# Antibody Fv replacements against a DNA ligase BRCT domain

The target is the BRCT domain of DNA ligase from Francisella tularensis subsp. holarctica.

Target sequence: AYNESFTGKTVVITGSFENYGRTELTQLLKSIGAKVTSSVSKKTDMVICGDNAGSKLTKAQELGVEVILEDNLKDLL

Starting Fv, with heavy (H:) and light (L:) chains each numbered sequentially: VH: QVQLVQSGAEVKKPGSSVKVSCKASGGTFRYLVIHWVRQAPGQGLEWMGEIDPSDGIADYNQRFKGRVTITADESTSTAYMELSSLRSEDTAVYYCARMGDSPDFLGFPIWGQGTLVTVSS VL: DIVMTQTPLSLSVTPGQPASISCRSSQSLLDSKGDNNLHWYLQKPGQSPQLLIYEASNRFSGVPDRFSGSGSGTDFTLKISRVEAEDVGVYYCMQNVETPATFGQGTKLEIK

Predicted starting complex, target first:
């Protein structure tokens, strides 16, 4: 079922997650309507950030892209 | 000028593994996510996966699940792609690629020179 | 995964004549900002792919203006207004609106 917070949104994930594998989270986000991509740009709607995130988080901060932490992610799902 | 320089051609037997390197050098290098794409002889391009060398976390095309391992050494700006349990259909040129430094998304404007891996039975 | 289908798979063109290559995707390539995440590459014989067109219609730096891209959603076209000898190679479309990135089968352009 589609999720209003994610439907049609361009989403990048970065870092590692306590409650999800990377592939698992990607498939979950797609199943609720997100377009999951591998690169952050000014076209990115949000970056979902786990622990030990790297250059994708840095780019999101530089571009002003919304960052969603894993704890906040569960509230949106 | 940002460049991606790959290791040399390899000849491998079925069942073995190959590890290809991709060193980023030259120019200003702000975002270090390296993608891997392969091309079998006479065939098209196939995306294999990517790695962010800064955190060492790779994402894979599920088509290669369990056979591909992508790693990186952030200190040398070098990514590696290892393909195990090689079969004759894995004969291909393996490319690394990345986005440019532009804040706009441009696909893959920067490619390595390619590494021919031949799996001969 | 998004399937990318190119037609034709092969073209033989007299120098100076136009060429047109079609790419269809199994899903829309529009992102939330209204941009098409469709890119065109040329792979000349013995070389790595080189970017020609990004986001459906924007020429990459150094690409001659005889190359143009058009289309939206699921249907895209690359046009070469006057084919030159240096245009020989295989043309690929690619989407990265979502992972995994996927490519078309390629269109081989040859000179008659």
């Amino acid at each position: 079922a589609y999720n209003e917070s994610f439907t049609g949104k361009t989403v990048v994930i970065t870092g590692s997650f306590e409650n999800y594998g990377r592939t698992e989270l990607t498939q979950l986000l797609k199943s609720i309507g997100a377009k999951v991509t591998s690169s952050v740009s000014k076209k990115t709607d949000m970056v979902i950030c786990g622990d030990n995130a790297g250059s994708k988080l840095t780019k999101a901060q530089e571009l002003g892209v919304e960052v969603i932490l894993e704890d906040n992610l569960k509230d949106l799902l | 000028q940002v460049q991606l320089v790959q290791s040399g051609a390899e000849v491998k037997k079925p069942g073995s593994s190959v590890k290809v390197s991709c060193k980023a050098s030259g120019g200003t290098f702000r975002y270090l996510v390296i993608h891997w794409v392969r091309q079998a002889p006479g065939q098209g391009l196939e995306w294999m996966g990517e790695i962010d060398p800064s955190d060492g976390i790779a994402d894979y095309n599920q088509r290669f699940k369990g056979r591909v391992t992508i790693t990186a050494d952030e200190s040398t700006s070098t990514a590696y792609m290892e393909l195990s349990s090689l079969r004759s259909e894995d004969t291909a040129v393996y490319y690394c690629a990345r986005m440019g430094d532009s804040p706009d998304f441009l696909g893959f404007p920067i490619w390595g020179q390619g590494t021919l891996v031949t799996v001969s039975s | 995964d998004i399937v990318m289908t190119q037609t034709p798979l092969s073209l033989s063109v007299t120098p100076g004549q136009p060429a047109s290559i079609s790419c269809r995707s199994s899903q829309s390539l529009l992102d939330s900002k209204g941009d098409n995440n469709l890119h065109w590459y040329l792979q000349k014989p013995g070389q790595s792919p080189q970017l020609l067109i990004y986001e459906a219609s924007n020429r990459f730096s150094g690409v001659p203006d005889r190359f143009s891209g058009s289309g939206s959603g699921t249907d895209f076209t690359l046009k070469i207004s006057r084919v030159e000898a240096e245009d020989v190679g295989v043309y690929y479309c690619m989407q990265n609106v979502e992972t995994p990135a996927t490519f078309g089968q390629g269109t081989k352009l040859e000179i008659k």

All structures and effects described here come from computation, not from experiment.

Round 1. L:p.Val97Phe, in CDR-L3, is predicted to bind more weakly than the starting design. L:Val97 only skims target Lys35, Val36 and Thr37, whereas the phenylalanine rests against Lys35, and neighboring L:Glu98 gains salt bridges to target Lys30 and Lys35. These added contacts do not explain the decline, although an aromatic ring may be awkward to fit into this loop. Valine stays.

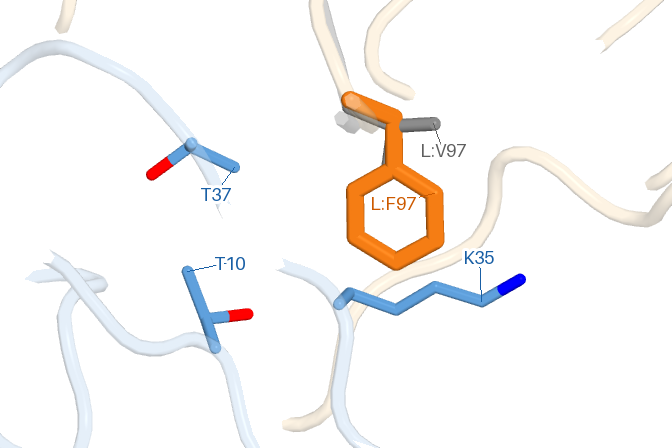
L:p.Val97Phe beside target Thr10, Lys35 and Thr37, with the old side chain in gray, the new one in orange and target residues in blue. The close-ups each come from a single predicted structure, whose polar contacts are dashed; a bond that most other predictions lack is treated as absent in the text.

Round 2. H:p.Asp55Asn, in CDR-H2, is expected to enhance affinity. The aspartate makes only marginal contact with target Thr14, Gly15, Asn52 and Gly54. Asparagine settles against Asn52 and Gly54 and forms a hydrogen bond to the Asn52 backbone. The two side chains are nearly the same size, but the amide can donate a hydrogen bond where the carboxylate cannot, which probably suits this target loop. This variant becomes the best design so far.

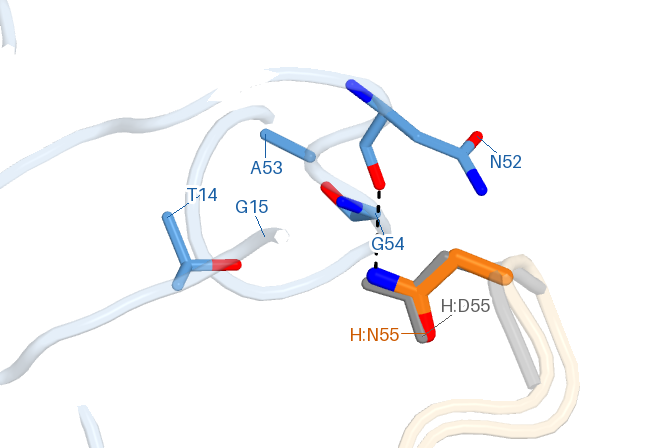
H:p.Asp55Asn with target Thr14, Gly15, Asn52, Ala53 and Gly54.

Round 3. With H:p.Glu50Asn, in CDR-H2, predicted binding is weaker. In the best design so far, H:Glu50 lies against target Ser38, hydrogen-bonds to it and forms a salt bridge with target Lys56. The shorter, neutral asparagine keeps only the hydrogen bond, which suggests that the charge and reach of glutamate matter here. The replacement is dropped.

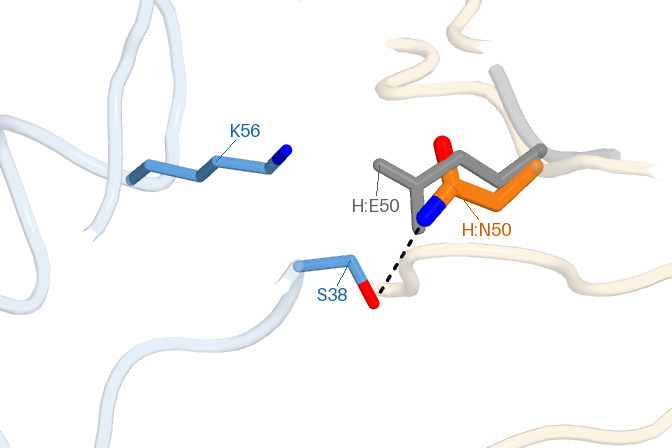
H:p.Glu50Asn with target Ser38 and Lys56.

Round 4. L:p.Thr99Ile, in CDR-L3, leaves predicted affinity about the same. Both residues use their backbone to hydrogen-bond with target Lys30 and Val36. Isoleucine leans on target Thr26, Thr37 and Ser38 in place of Val36. Elsewhere, L:Gln27 gains a hydrogen bond to target Lys35, while H:Glu50 loses its bond to target Ser38. The preserved backbone bonds may be why the swap is tolerated. Threonine is retained.

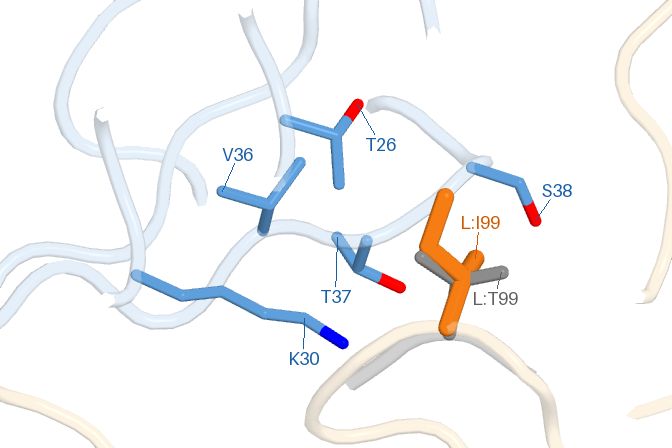
L:p.Thr99Ile with target Thr26, Lys30, Val36, Thr37 and Ser38.

Round 5. H:p.Tyr31Arg, in CDR-H1, is computed to be neutral. Tyrosine just brushes Ser55 and Thr58 on a target helix, whereas arginine forms a salt bridge with target Glu62. The new charge pair brings no clear benefit, perhaps because it only repays the cost of ordering a flexible side chain and displacing water. The design keeps H:Tyr31.

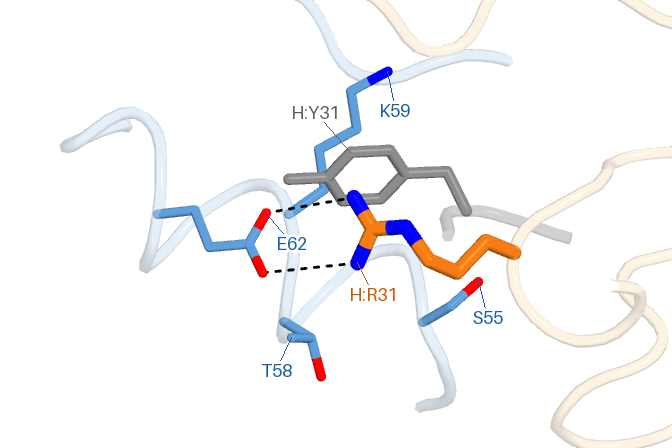
H:p.Tyr31Arg with target Ser55, Thr58, Lys59 and Glu62.

Round 6. For H:p.Tyr31Glu, predicted binding is essentially unchanged. Glutamate retains a faint contact with target Ser55, loses the one with Thr58 and makes no salt bridge to nearby target Lys59. Since opposite charges give the same result, charge appears to count for little at this position. The replacement is not adopted.

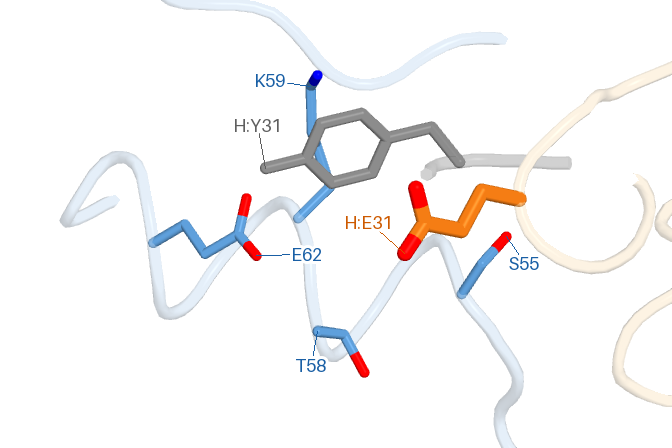
H:p.Tyr31Glu with target Ser55, Thr58, Lys59 and Glu62.

Round 7. H:p.Tyr31Asn is expected to have little effect on affinity. Where tyrosine grazes target Ser55 and Thr58, the smaller amide grazes Ser55 alone. Asparagine can both donate and accept hydrogen bonds, but it finds no target partner here as it does at H:Asn55. The best design so far is unchanged.

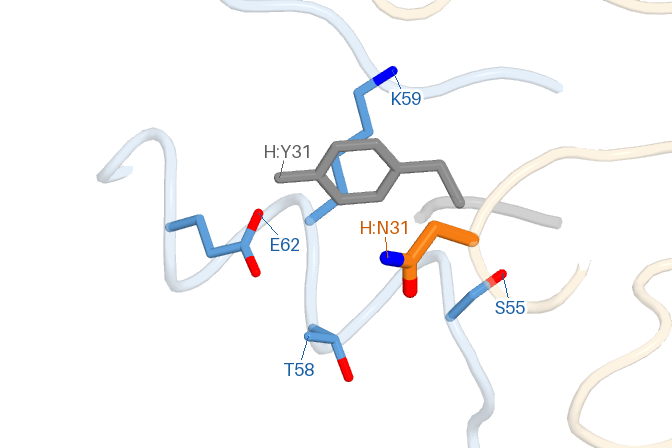
H:p.Tyr31Asn with target Ser55, Thr58, Lys59 and Glu62.

Round 8. H:p.Tyr31Ala is predicted to bind about as tightly as the best design so far. Trimming the side chain to a methyl group removes the light contact with target Thr58 and leaves the one with Ser55. This implies that the tyrosine ring contributes little in this design. Alanine offers no advantage either, and is not carried forward.

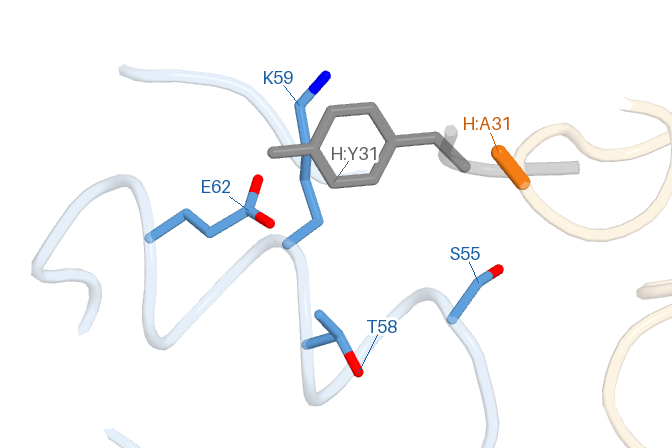
H:p.Tyr31Ala with target Ser55, Thr58, Lys59 and Glu62.

Round 9. L:p.Glu98Lys, in CDR-L3, is computed to be strongly unfavorable. The glutamate has only glancing contact with target Lys30, Lys35, Val36 and Thr37. The lysine variant cannot be placed reliably on the target, so its contacts are unknown. A likely cause is repulsion, since the replacement puts a positive charge near target Lys30 and Lys35, and charges act on each other even without close contact. Glutamate stays.

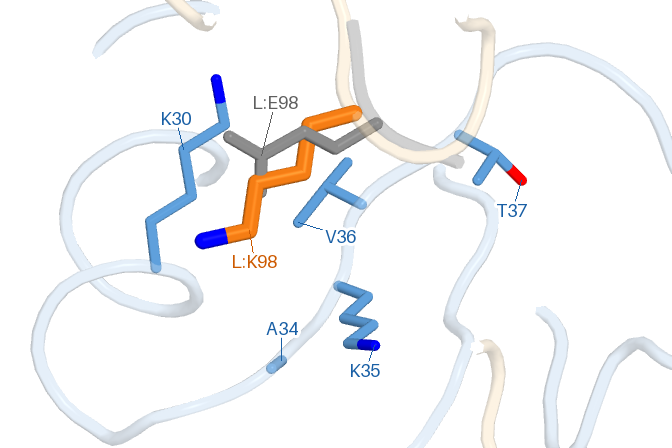
L:p.Glu98Lys with target Lys30, Ala34, Lys35, Val36 and Thr37.

Round 10. After H:p.Met99Gly, in CDR-H3, predicted affinity is lower. Methionine sits against target Ser39, while glycine has no consistent contact with the target. The effect spreads: the H:Glu50 salt bridge to target Lys56, a hydrogen bond from H:Asp52 to target Ser55 and the packing of L:Thr99 against target Val36 all disappear. In exchange, H:Ser54 and the H:Arg30 backbone bond to target Ser55, and H:Asp52 meets target Lys56. Methionine plausibly fills space that keeps the surrounding contacts aligned, and glycine may also loosen the loop. The replacement is discarded.

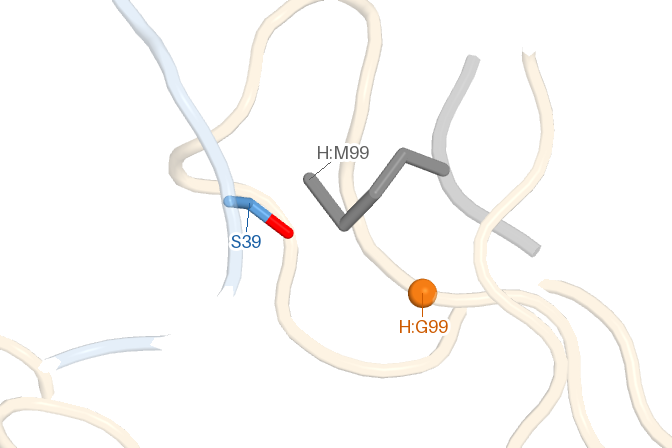
H:p.Met99Gly with target Ser39.

Round 11. H:p.Tyr31Lys, in CDR-H1, makes no appreciable difference to predicted binding. Of tyrosine's slight contacts with target Ser55 and Thr58, lysine keeps only the first. It does not reproduce arginine's salt bridge to target Glu62, yet fares the same, which supports the view that this bridge is worth little. Tyrosine remains.

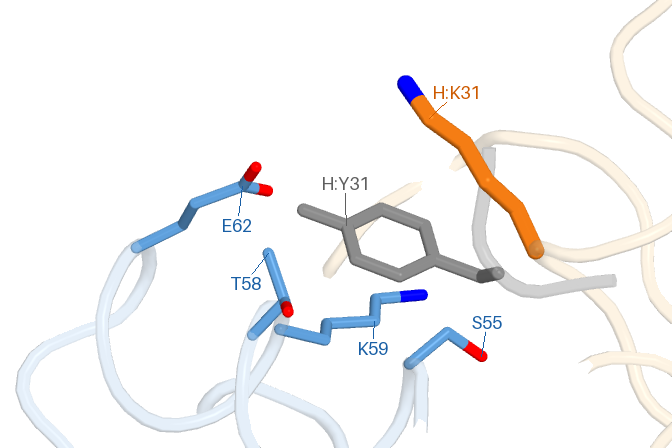
H:p.Tyr31Lys with target Ser55, Thr58, Lys59 and Glu62.

Round 12. With H:p.Asp104Glu, in CDR-H3, predicted affinity holds roughly level. Either acid forms a salt bridge with target Lys42, and the variant also shows a hydrogen bond between L:Gln27 and target Lys35. The flexible Lys42 side chain can presumably accommodate the extra methylene group in its partner. The design continues with aspartate.

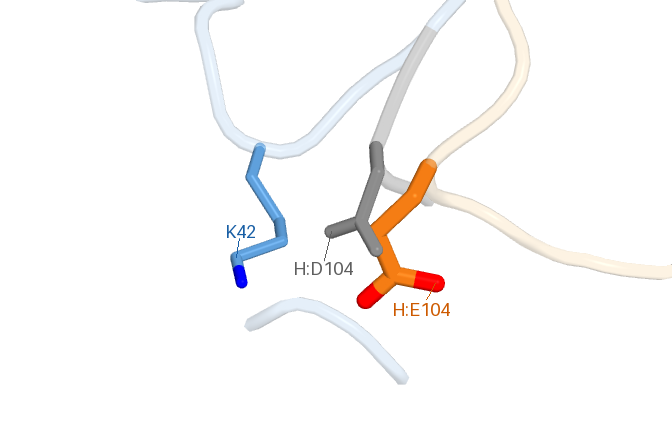
H:p.Asp104Glu with target Lys42.

Round 13. H:p.Glu50Met, in CDR-H2, is expected to reduce affinity sharply. Methionine still lies against target Ser38 but provides neither the hydrogen bond to it nor the salt bridge to target Lys56. In the light chain, L:Glu98 moves against target Lys30, and L:Thr99 shifts its packing from target Val36 to Thr37. Asparagine, which keeps the hydrogen bond, costs less, so this site seems to need polarity and to prefer a negative charge. Glutamate is kept.

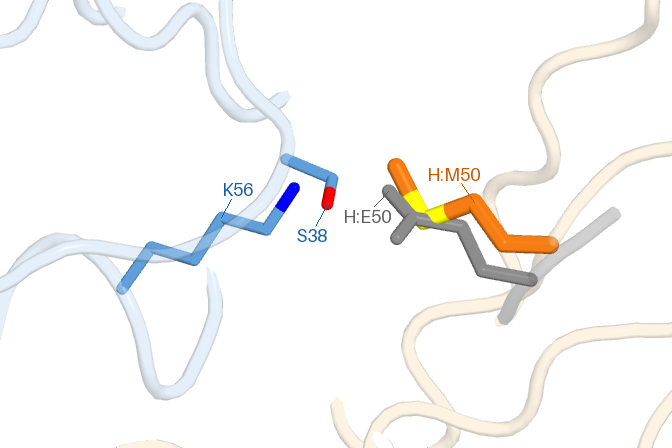
H:p.Glu50Met with target Ser38 and Lys56.

Round 14. H:p.Tyr31Phe, in CDR-H1, is computed to be neither favorable nor unfavorable. Without the hydroxyl, the ring fits more snugly against target Ser55 and Thr58, which tyrosine only skims. The closer fit may earn little because these small polar residues offer scant hydrophobic surface to bury. The replacement is set aside.

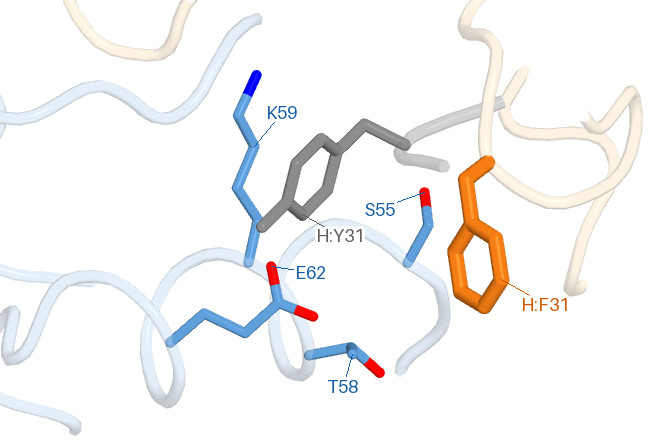
H:p.Tyr31Phe with target Ser55, Thr58, Lys59 and Glu62.

Round 15. For H:p.Ala58Gly, in CDR-H2, predicted binding is much the same. Alanine and glycine are both at the fringe of contact with target Arg22, which in the starting design is engaged by the flanking H:Ile57 and H:Asp59. The methyl group between them appears to add little to the interface. Alanine stays in place.

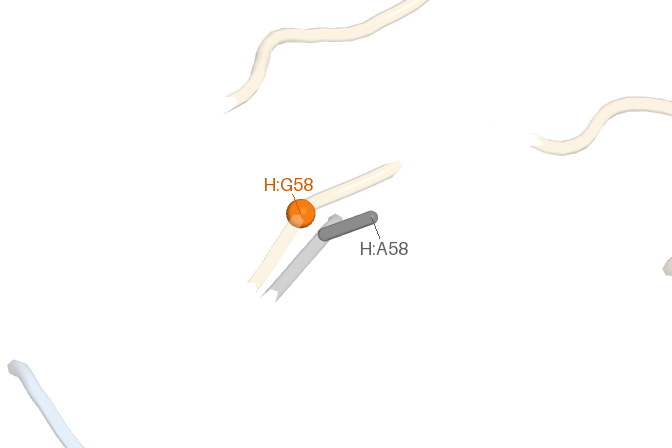
H:p.Ala58Gly, with no target residue near enough to be drawn.

Round 16. H:p.Asp52Arg, in CDR-H2, is predicted to bind far more weakly. The aspartate hydrogen-bonds to both the backbone and the side chain of target Ser55, at the start of a helix. The arginine variant yields no trustworthy model of the complex, so any explanation is tentative. The exposed backbone NH groups at a helix start generally favor an acid, and a bulky cation could both crowd the site and repel target Lys56. Arginine is not carried forward.

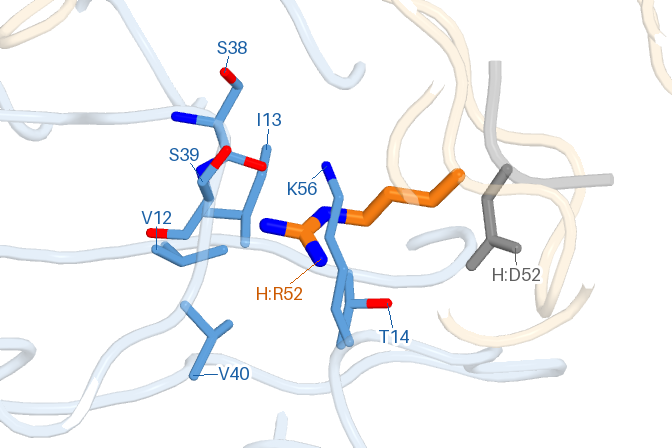
H:p.Asp52Arg laid onto the earlier design's pose, with target Thr14, Ser38, Ser39 and Lys56 among the residues drawn.

Round 17. H:p.Tyr31Trp, in CDR-H1, leaves expected affinity about where it is. The indole lies against target Thr58 and Glu62, replacing tyrosine's faint contacts with Ser55 and Thr58. As with phenylalanine, more contact along this side of the helix brings no clear gain, consistent with a permissive position at the edge of the interface. The best design so far keeps tyrosine.

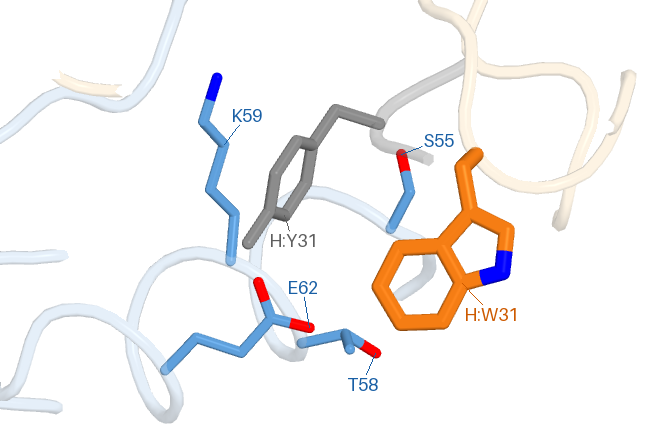
H:p.Tyr31Trp with target Ser55, Thr58, Lys59 and Glu62.

Round 18. With H:p.Asp52Glu, in CDR-H2, predicted binding is stronger. Aspartate bonds only to target Ser55. Glutamate gives up the bond to that side chain, but hydrogen-bonds to target Thr14 and to the backbone of both Ser55 and Lys56, while nestling against Gly54 and Lys56. The H:Leu32 backbone also gains a bond to target Ser55, and H:Glu50 loses its bond to target Ser38. The extra methylene probably lets the same negative charge reach further into the start of the helix. This replacement is kept.

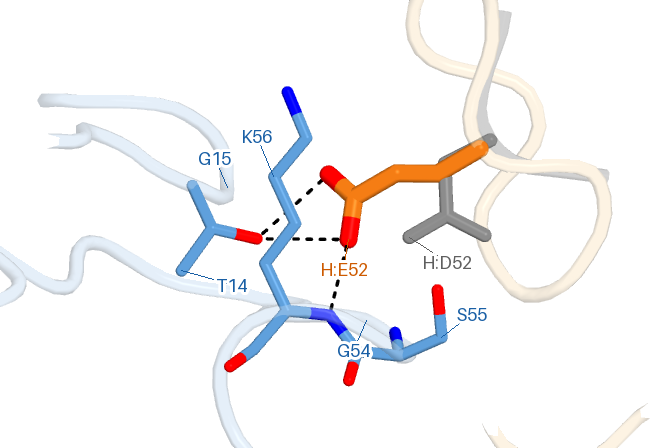
H:p.Asp52Glu with target Thr14, Gly15, Gly54, Ser55 and Lys56.

The best design overall is H:p.Asp52Glu + H:p.Asp55Asn. Its predicted affinity is much higher than that of the starting design, and its interface is modelled with moderate confidence.

Final sequence: VH: QVQLVQSGAEVKKPGSSVKVSCKASGGTFRYLVIHWVRQAPGQGLEWMGEIEPSNGIADYNQRFKGRVTITADESTSTAYMELSSLRSEDTAVYYCARMGDSPDFLGFPIWGQGTLVTVSS VL: DIVMTQTPLSLSVTPGQPASISCRSSQSLLDSKGDNNLHWYLQKPGQSPQLLIYEASNRFSGVPDRFSGSGSGTDFTLKISRVEAEDVGVYYCMQNVETPATFGQGTKLEIK

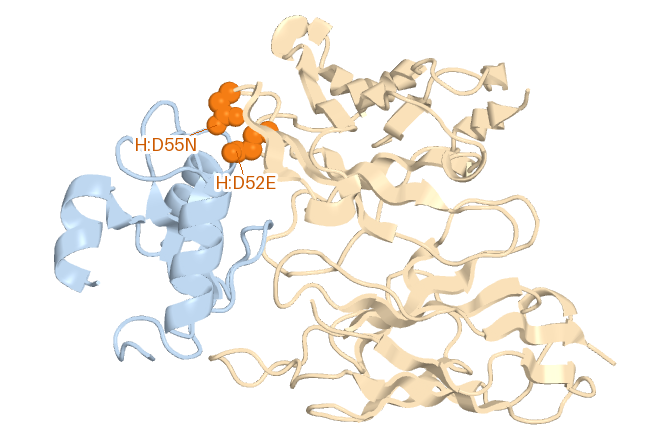
The whole final complex, with the target in pale blue, the binder in pale orange and the side chains changed by H:p.Asp52Glu + H:p.Asp55Asn as orange spheres.

Against this target, the predictions favor well-placed polar side chains in CDR-H2. H:Glu52 supplies an acid long enough to reach target Thr14 and the backbone of Ser55 and Lys56, and H:Asn55 supplies a neutral amide for the backbone of target Asn52. H:Glu50 is best left acidic. Its salt bridge to target Lys56 seems more important than its hydrogen bond to Ser38, which disappears in rounds 4 and 18 without a net penalty.

The predictions also favor acids facing the target's other lysines. L:Glu98 sits by target Lys35, and either aspartate or glutamate at H:104 serves target Lys42. H:Met99 provides bulk against target Ser39, while L:99 holds target Lys30 and Val36 through its backbone and accepts threonine or isoleucine. The final model has further salt bridges, untested by replacement, from L:Asp31 and L:Glu55 to target Lys43, from H:Asp59 to target Arg22, from L:Lys33 to target Asp45 and from H:Arg30 to target Glu62.

The predictions argue most strongly against a positive charge at H:52 or L:98 and a nonpolar methionine at H:50. They also disfavor asparagine at H:50, glycine at H:99 and phenylalanine at L:97. Position H:58 tolerates glycine, and H:31 tolerates every residue tried, although those comparisons precede H:Glu52, and in the final model H:Tyr31 engages target Thr58, Lys59 and Glu62 more closely. Added contact alone is a poor guide here: the predicted gains come from small changes in length or hydrogen-bonding chemistry that match a side chain to the target's backbone.